The starting design is a 90-residue minibinder, and its target is a galactose-specific nattectin-like lectin from Doryrhamphus excisus.

Target sequence: MAFDLHFVFLLYVMSGLLTGSQSQSDDDDHCPDGWTQLDKRCYIFKMEKREFSDAESVCRVLGGNLVSIHSALENAVVKELIRKGSAVFENTWIGLHDTVQEGDMMWTDGSPTDYTDYGDGEPNGDDCVEVQEKDEQWNDSKCNEEHSFLCAKDVN

Starting binder sequence: MTLEEAFKADMERPGFEVEVKIEKREEGTFVAIEINGVNLEFLYRGDNSSEVLDSALKRLDESGVFTDEQIIYILAKIALLLAEIKKANQ

Co-folded model of the target and the binder:
Amino acid sequence: MAFDLHFVFLLYVMSGLLTGSQSQSDDDDHCPDGWTQLDKRCYIFKMEKREFSDAESVCRVLGGNLVSIHSALENAVVKELIRKGSAVFENTWIGLHDTVQEGDMMWTDGSPTDYTDYGDGEPNGDDCVEVQEKDEQWNDSKCNEEHSFLCAKDVN
Amino acid sequence: MTLEEAFKADMERPGFEVEVKIEKREEGTFVAIEINGVNLEFLYRGDNSSEVLDSALKRLDESGVFTDEQIIYILAKIALLLAEIKKANQ
């Protein structure tokens, strides 16, 4: 028996996408124009730079939230969406924050905080989280900084 | 540029050797990808990306050819290819 912790790690990589796509819906299974679709989830990158709360408000107007990330695969997809949307890699808000209580990280969409990808020396006590241009890892930043952002929602 | 050409070019930039064929069929879109000698084949129906990615993960891991980082990268690129196929079929 050659049971490998490597394989268990790779199953963890897939968990976020697998769990998000099991809801049964009828024939209305497509995202709005301009969004990228993976099964039942839609993503859109917004190049316009906004403070965290404004970015979240834009996503909510569009029917979603700032993106939540639940696996290494989803994180890799998010990074590729940022790269594609900006032709390079822009600092980009994601939905993670601890503005309610310091140290208690929460996604704006209310989903579980079951995955992280912080860079070296992070988190550093700022309240809002971005994917940084310099190393493509998560960094906490002041919520009033203006960054590009990525929204996600389920298909209607 | 075709989806095949775009995917191949994008994957070859970091150094993978890639061939890809995408073919519409009655039951869905057939995709065959060869990456560094490892073959992946699947049928994408527009709503089964999780099934496709899980199968690809298993095959890539069993091959022993790729690091964990490479497997994650390859899967993210396949996920985006599936998204483009779905968009093209709408």
């Amino acid at each position: 028996m050659a049971f490998d912790l490597h394989f268990v790690f790779l199953l963890y990589v897939m968990s976020g996408l697998l769990t998000g796509s099991q809801s049964q819906s009828d024939d209305d299974d497509h995202c709005p124009d301009g969004w990228t679709q993976l099964d039942k989830r839609c993503y859109i990158f917004k190049m316009e730079k906004r403070e965290f709360s404004d970015a979240e408000s834009v996503c909510r107007v569009l029917g979603g939230n700032l993106v939540s990330i639940h696996s290494a695969l989803e994180n890799a997809v998010v990074k590729e969406l940022i790269r594609k949307g900006s032709a390079v890699f822009e600092n980009t808000w994601i939905g993670l924050h601890d503005t309610v209580q310091e140290g208690d990280m929460m996604w704006t969409d209310g989903s579980p905080t079951d995955y992280t990808d912080y860079g070296d020396g992070e988190p550093n006590g700022d309240d809002c989280v971005e994917v940084q241009e310099k190393d493509e890892q998560w960094n906490d930043s002041k919520c009033n900084e203006e960054h590009s952002f990525l929204c996600a929602k389920d298909v209607n | 540029m075709t989806l095949e050409e775009a995917f191949k070019a994008d994957m070859e930039r970091p150094g993978f050797e890639v061939e890809v064929k995408i073919e519409k069929r009655e039951e869905g879109t057939f995709v065959a990808i060869e990456i560094n000698g490892v073959n992946l084949e699947f049928l994408y129906r527009g709503d089964n990306s999780s099934e496709v990615l899980d199968s690809a993960l298993k095959r890539l891991d069993e091959s022993g050819v790729f690091t964990d980082e490479q497997i994650i990268y390859i899967l993210a690129k396949i996920a985006l290819l599936l998204a483009e196929i779905k968009k093209a079929n709408q």

The binder meets the target mainly through its second and third helices. Helix 2 lies against the target's Leu10, Met14 and Leu18, with hydrogen bonds to the target's His6 and Asp39. Helix 3 runs from the target's Phe9 and Val13 along a helix spanning Ala72 to Lys84.

All structures and outcomes here are computed, so every change in binding is a prediction rather than a measurement. Each variant is compared with the reference, the best design so far, which at first is the starting design.

## Positions 76 and 77

The binder's Ala76 rests against the target's Ala76 and Val77, while its Lys77 forms a salt bridge with the target's Glu80. What happens with arginine in place of Ala76 and tyrosine in place of Lys77?

The modelled interface deteriorates sharply, and no reliable pose emerges. Arginine may be too long for the space alanine occupies, but the substitutions cannot be judged separately.

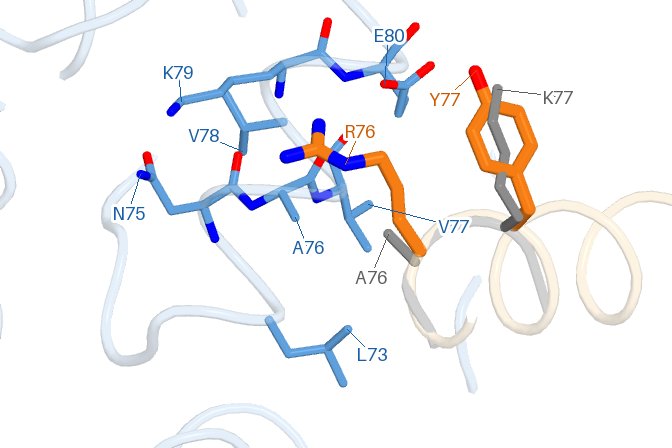
Arginine 76 and tyrosine 77 laid onto the earlier pose near the target's Ala76, Val77 and Glu80, with old side chains gray, new ones orange and target residues blue. These views use one predicted model apiece and draw its polar contacts as dashes; the text counts only contacts that most of the models share.

## Positions 47 and 86

The binder's loop residue Asp47 grazes the target's Asp39, and its Lys86 lies against the target's Gln37. How does a variant fare with asparagine in place of Asp47 and glutamate in place of Lys86?

The predicted loss is large, and the binder cannot be placed with confidence. Reversing the charge at 86 might be costly near the target's acidic loops, though either substitution could be responsible.

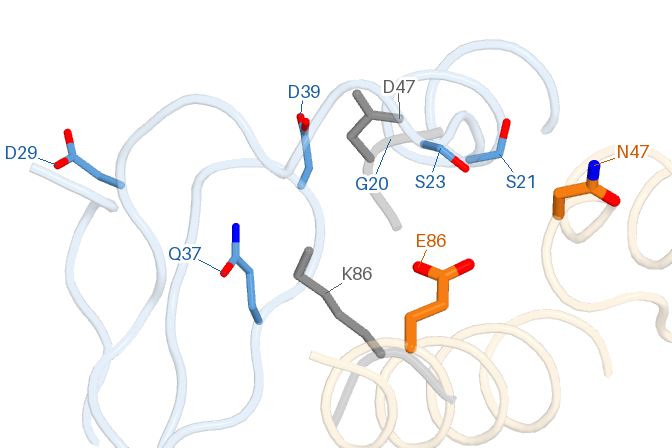
Asparagine 47 and glutamate 86, with the target's Asp29, Gln37 and Asp39.

## Position 75

The binder's Leu75 packs against the target's Leu73. Does isoleucine in place of Leu75, the same atoms differently arranged, make a difference?

It brings a large predicted loss, with no dependable pose. Isoleucine branches right beside the backbone, so it may fit this stretch of helix poorly despite being just as hydrophobic.

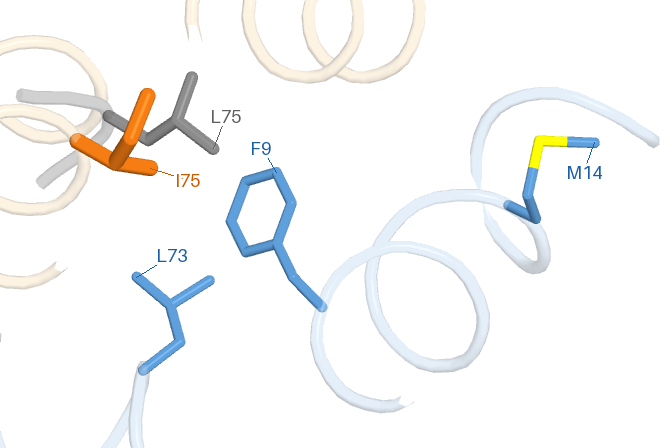
Isoleucine in place of Leu75, with the target's Phe9, Met14 and Leu73.

## Positions 52 and 73

The binder's Val52 has no lasting contact with the target, and its Tyr73 only brushes the target's Glu80. What comes of isoleucine in place of Val52 and leucine in place of Tyr73?

The modelled interface improves, and this variant becomes the reference. Ile52 still makes no steady contact, Leu73 still just brushes Glu80, and the binder's Asp10 now sits near that same acidic residue. These contacts do not explain the gain, and neither substitution can claim it alone.

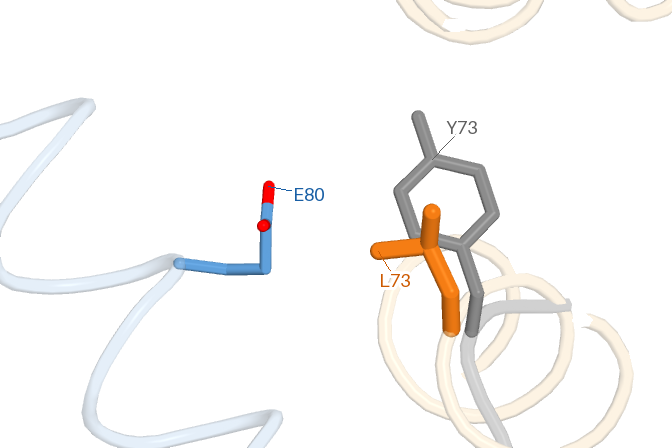
Leucine in place of the binder's Tyr73, with the target's Glu80.

## Position 79

The binder's Ala79 touches the target's Leu38. Is there room for valine in place of Ala79?

The result is a predicted gain, so Val79 joins Ile52 and Leu73 in the reference. Valine packs against the target's Val77, and the binder's Ala83 now meets the target's Thr36. A little more hydrophobic bulk probably fills this spot better. The gain comes even though the binder's Ser49 and Ser50 give up hydrogen bonds to the target's Asp39.

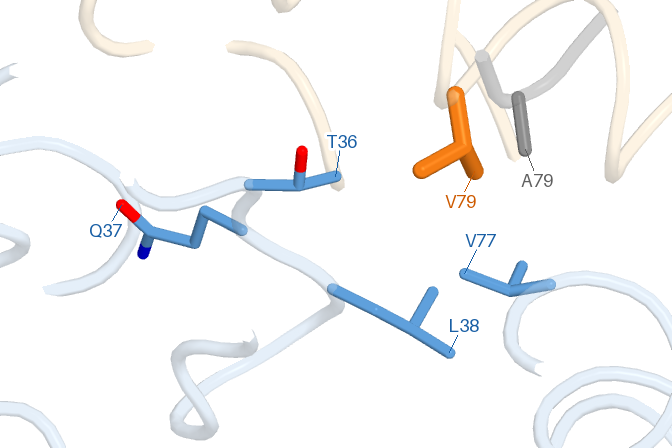
Valine in place of Ala79, with the target's Thr36, Leu38 and Val77.

## Positions 54 and 79

The binder's Asp54 grazes the target's Met14 and Leu18, and its Val79 sits against the target's Val77. What follows from phenylalanine in place of Asp54 and leucine in place of Val79?

The modelled interface deteriorates, and the reference stays. Phe54 packs on the target's Leu11 and Leu18, and Leu79 on the target's Leu38 and Leu73. The pose shifts, however, parting Ala83 from the target's Thr36 and bringing the binder's Asp61 near the target's Asp4. The added bulk, at either site, may push the binder out of a better seat.

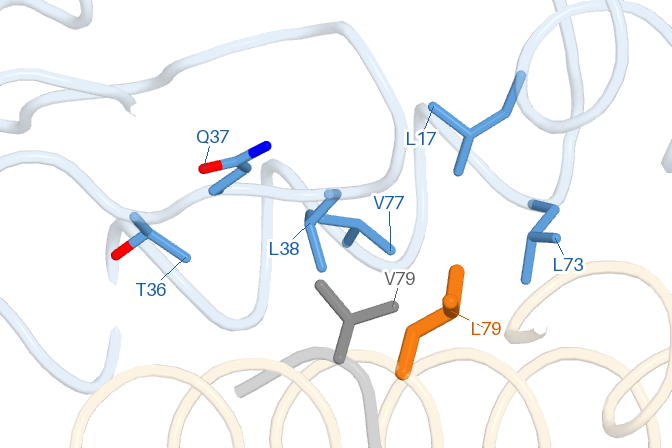
Leucine in place of Val79, with the target's Leu38, Leu73 and Val77.

## Positions 51 and 72

The binder's Glu51 makes no steady contact, whereas its Ile72 nestles among the target's Phe9, Val13 and Ala72. How does the interface respond to phenylalanine in place of Glu51 and tryptophan in place of Ile72?

A large predicted loss follows, with the binder in a different pose. Trp72 meets the target's Ala72 and Leu73 but leaves Phe9 and Val13, while Phe51 hardly reaches the target's Gln22. Tryptophan may be too big here, though it is not tested alone.

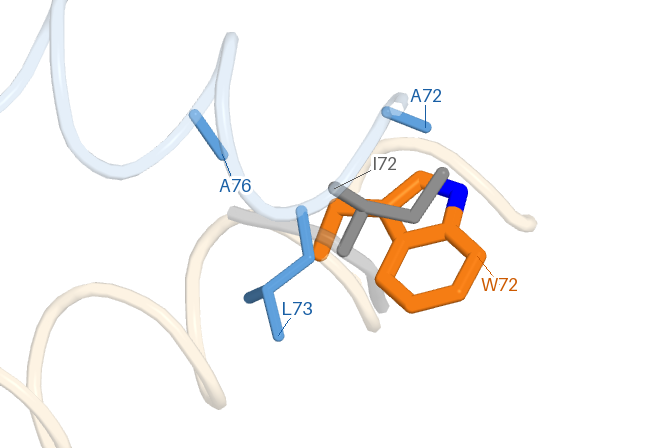
Tryptophan in place of Ile72, with the old binder laid onto the new pose beside the target's Ala72, Leu73 and Ala76.

## Position 61

The binder's Asp61 hydrogen-bonds to the target's His6 and touches its Leu10. What does asparagine in place of Asp61, similar in shape but uncharged, do?

The modelled interface holds about level, and the substitution is not kept. Asn61 has no lasting contact with the target, which suggests that the aspartate's hydrogen bond contributes little.

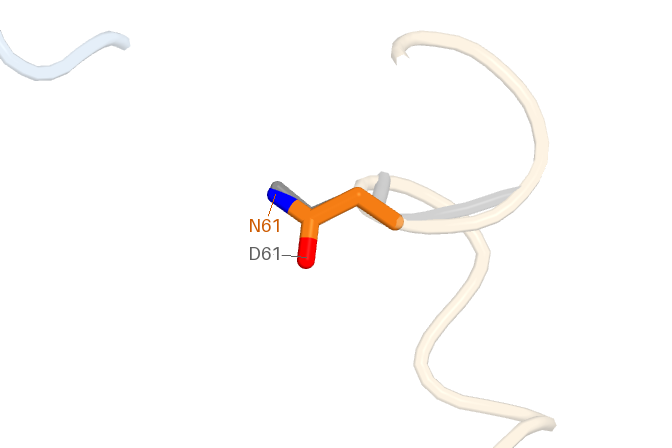
Asparagine in place of Asp61, with the old binder laid onto the new pose and no target residue near enough to draw.

## Position 51

The binder's Glu51, in helix 2, has no regular partner on the target. Does glutamine in place of Glu51 change anything?

Predicted binding is essentially unchanged, so the reference stands. Gln51 finds no partner either, and the charge at this position seems to matter little.

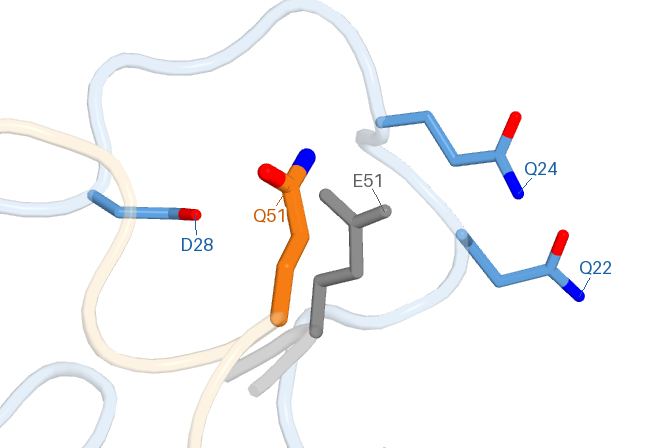
Glutamine in place of Glu51, with the target's Gln22, Gln24 and Asp28.

## Positions 47 and 53

The binder's Asp47 now lies against the target's like-charged Asp28, and its Leu53 lightly touches the target's Met14 and Leu38. What is the effect of glutamate in place of Asp47 and tyrosine in place of Leu53?

There is no clear predicted gain or loss, and neither is kept. In a shifted pose, Glu47 loses touch with the target and Tyr53 packs on Leu38. The binder's Lys86 gains a hydrogen bond to the backbone of the target's Cys31, while its Leu57 leaves the target's Leu10 and Met14. These changes may roughly cancel.

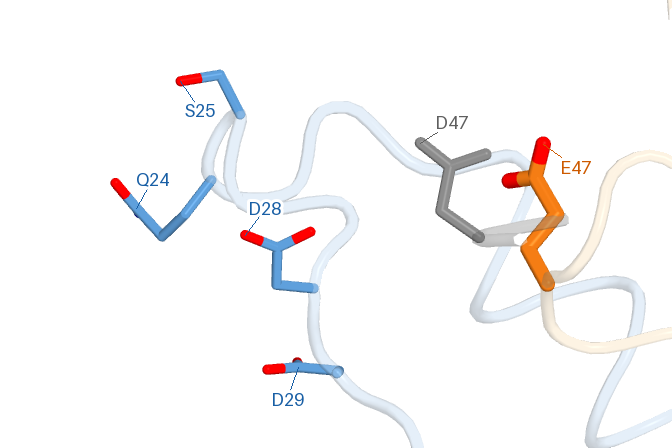
Glutamate in place of Asp47, with the target's Gln24, Asp28 and Asp29.

## Positions 49 and 76

The binder's Ser49 no longer holds a steady contact, while its Ala76 still faces the target's Ala76 and Val77. How about glutamate in place of Ser49 and leucine in place of Ala76?

The modelled interface deteriorates badly, leaving no trustworthy pose. As with arginine, a larger residue at 76 may keep the helices apart, but the added negative charge at 49 could also contribute.

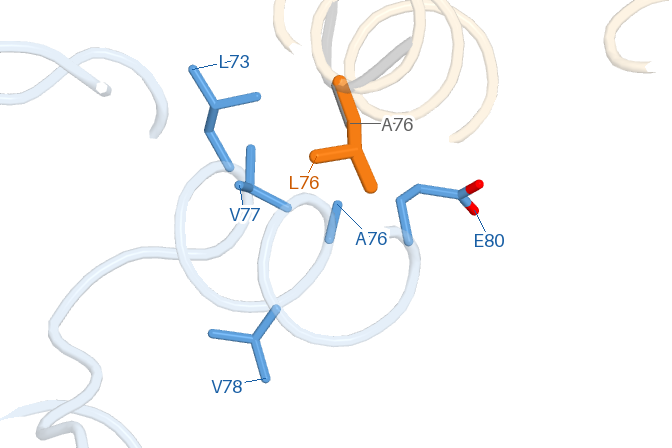
Leucine in place of the binder's Ala76, laid onto the earlier pose near the target's Leu73, Ala76 and Val77.

## Position 53

The binder's Leu53 makes only glancing contact with the target's Met14 and Leu38. Will the smaller valine in place of Leu53 serve?

The predicted loss is large. Val53 still grazes Met14 but no longer reaches Leu38, a change too small to explain the result well. Since tyrosine was tolerated in a paired variant, this position may need a longer side chain, or one that suits a helix better than valine does.

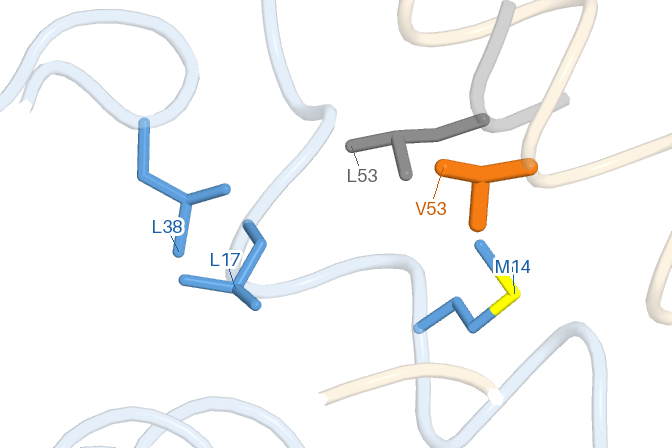
Valine in place of Leu53, with the target's Met14, Leu17 and Leu38.

## Position 68

The binder's Asp68 hydrogen-bonds to the target's His6 and packs against both His6 and Phe9. What happens with leucine in place of Asp68?

The modelled interface is about as good as before, and Asp68 stays. Leu68 gives up the hydrogen bond and packs on the target's Phe9 and Tyr12. Hydrophobic contact apparently makes up for the polar one.

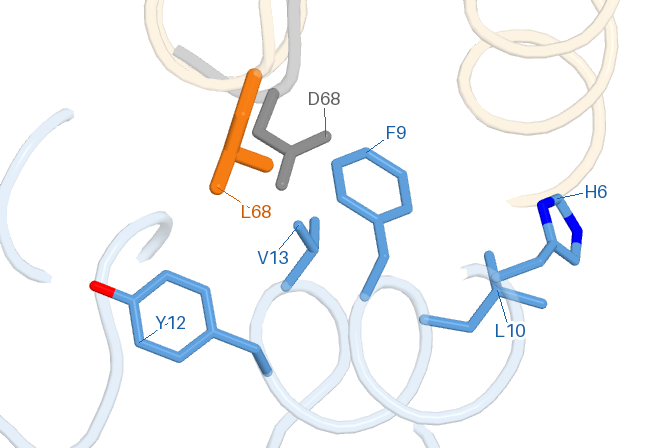
Leucine in place of Asp68, with the target's His6, Phe9 and Tyr12.

## Positions 51 and 72 again

The binder's Glu51 remains without a partner, and its Ile72 contacts the target's Phe9, Val13 and Ala72. How does a variant do with arginine in place of Glu51 and glutamate in place of Ile72?

Predicted binding hardly moves, and the reference is retained. Arg51 makes no steady contact, and Glu72 keeps only Ala72. The pose shifts, costing the packing of the binder's Leu57 and the hydrogen bond of its Asp68. The contacts do not explain why this is tolerated, but isoleucine appears not to be essential.

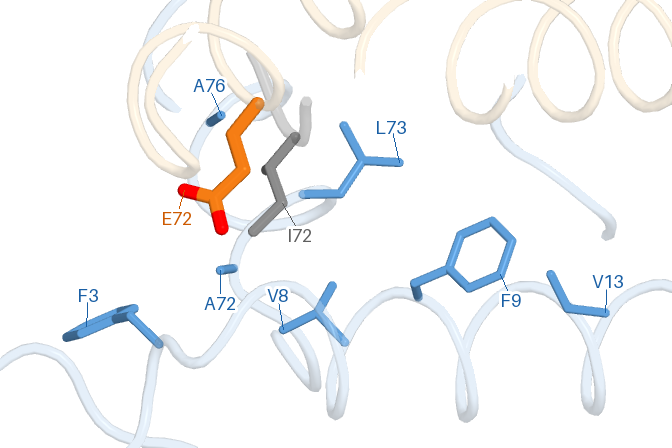
Glutamate in place of Ile72, with the target's Phe9, Val13 and Ala72.

## Position 77

The binder's Lys77 forms a salt bridge with the target's Glu80 but also lies near the target's positive Arg83. What does phenylalanine in place of Lys77 bring?

Neither a gain nor a loss is predicted, so lysine stays. Phe77 packs against Glu80, and the binder's Arg13 takes over the salt bridge, which may compensate for the missing lysine.

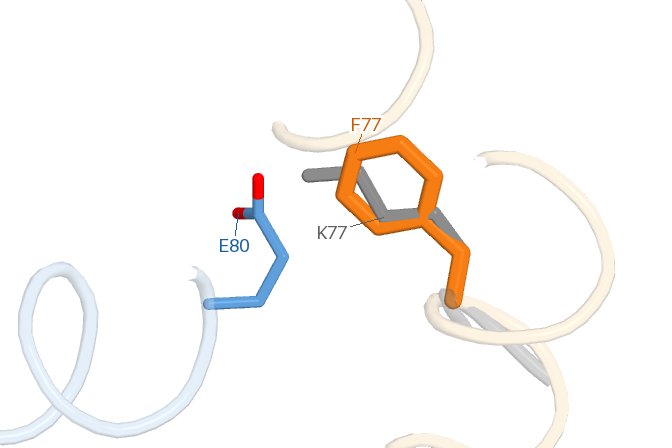
Phenylalanine in place of Lys77, with the target's Glu80.

## Position 76

The methyl group of the binder's Ala76 sits against the target's Ala76 and Val77. What if it is removed, with glycine in place of Ala76?

The modelled interface deteriorates severely, and no convincing pose is found. Glycine offers no side chain to pack and tends to loosen helices. Taken with the paired variants carrying arginine and leucine, this suggests a close fit for alanine.

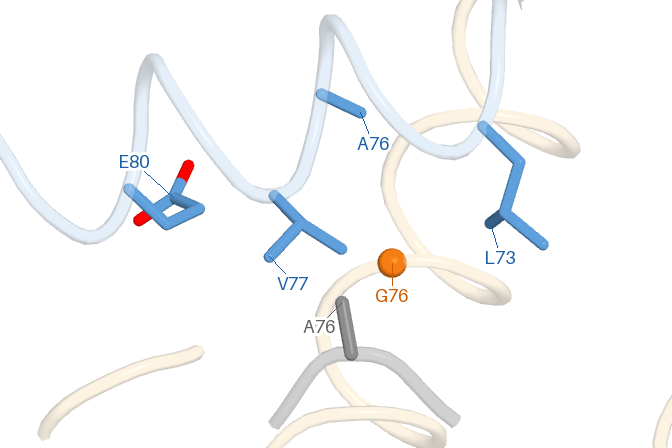
Glycine in place of the binder's Ala76, with the target's Leu73, Ala76 and Val77.

## Position 73

The binder's Leu73 just brushes the target's Glu80. Does the polar asparagine in place of Leu73 matter?

The prediction stays about level, and leucine is retained. Asn73 only skims the target's Ala76, so the earlier paired gain probably does not depend on a hydrophobic contact here.

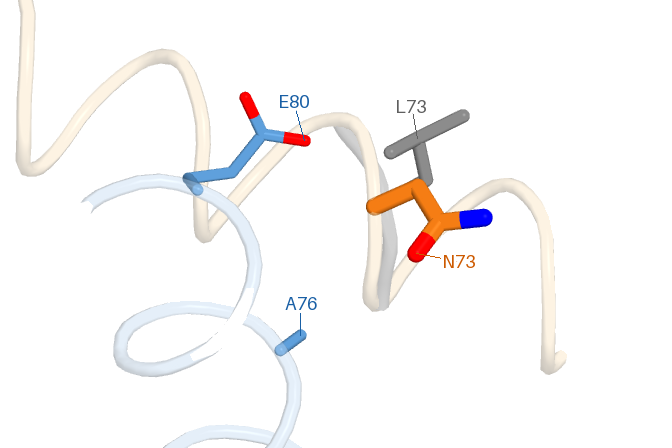
Asparagine in place of the binder's Leu73, with the target's Ala76 and Glu80.

## What the target asks of a binder

The best design carries isoleucine in place of Val52, leucine in place of Tyr73 and valine in place of Ala79. Its interface is modelled with confidence and shows a large predicted gain over the start.

Final binder sequence: MTLEEAFKADMERPGFEVEVKIEKREEGTFVAIEINGVNLEFLYRGDNSSEILDSALKRLDESGVFTDEQIILILAKIVLLLAEIKKANQ

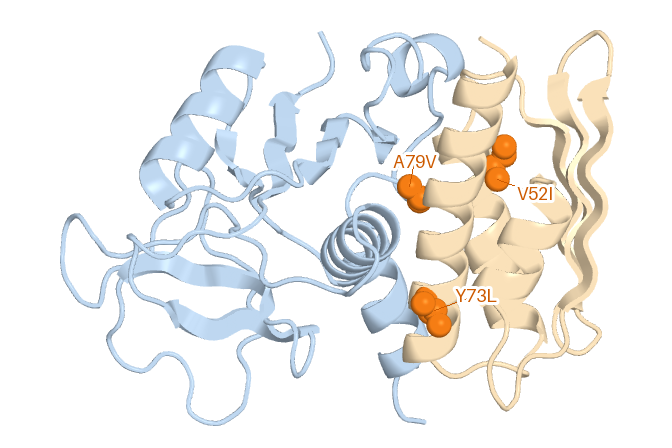
The final complex, with the target pale blue, the binder pale orange and the side chains that differ from the start as orange spheres.

The predictions favor a closely fitted, hydrophobic face on the binder's helix 3, laid against the target's helix around Ala76 and Val77. They favor alanine at binder position 76 and valine at 79, with Leu80 alongside, packing on the target's Glu80, Leu81 and Lys84. Leucine is preferred at 75 and 53, even though neither is a prominent contact in the final model. Ile52 and Leu73 are supported only as a pair.

The binder's Leu57 and Ile72 cover the target's hydrophobic patch of Phe9, Leu10, Val13 and Met14, although some shifted poses manage without much of that packing. Polar contacts look more flexible still, since Asp61, Asp68 and Lys77 can each be replaced with little predicted effect, as can the unpartnered Glu51.

The predictions weigh most clearly against glycine at 76, isoleucine at 75 and valine at 53. With less certainty, because they come only in pairs, they also discourage larger residues at 76, tryptophan at 72, extra bulk at 54 and 79 together, and asparagine at 47 combined with glutamate at 86.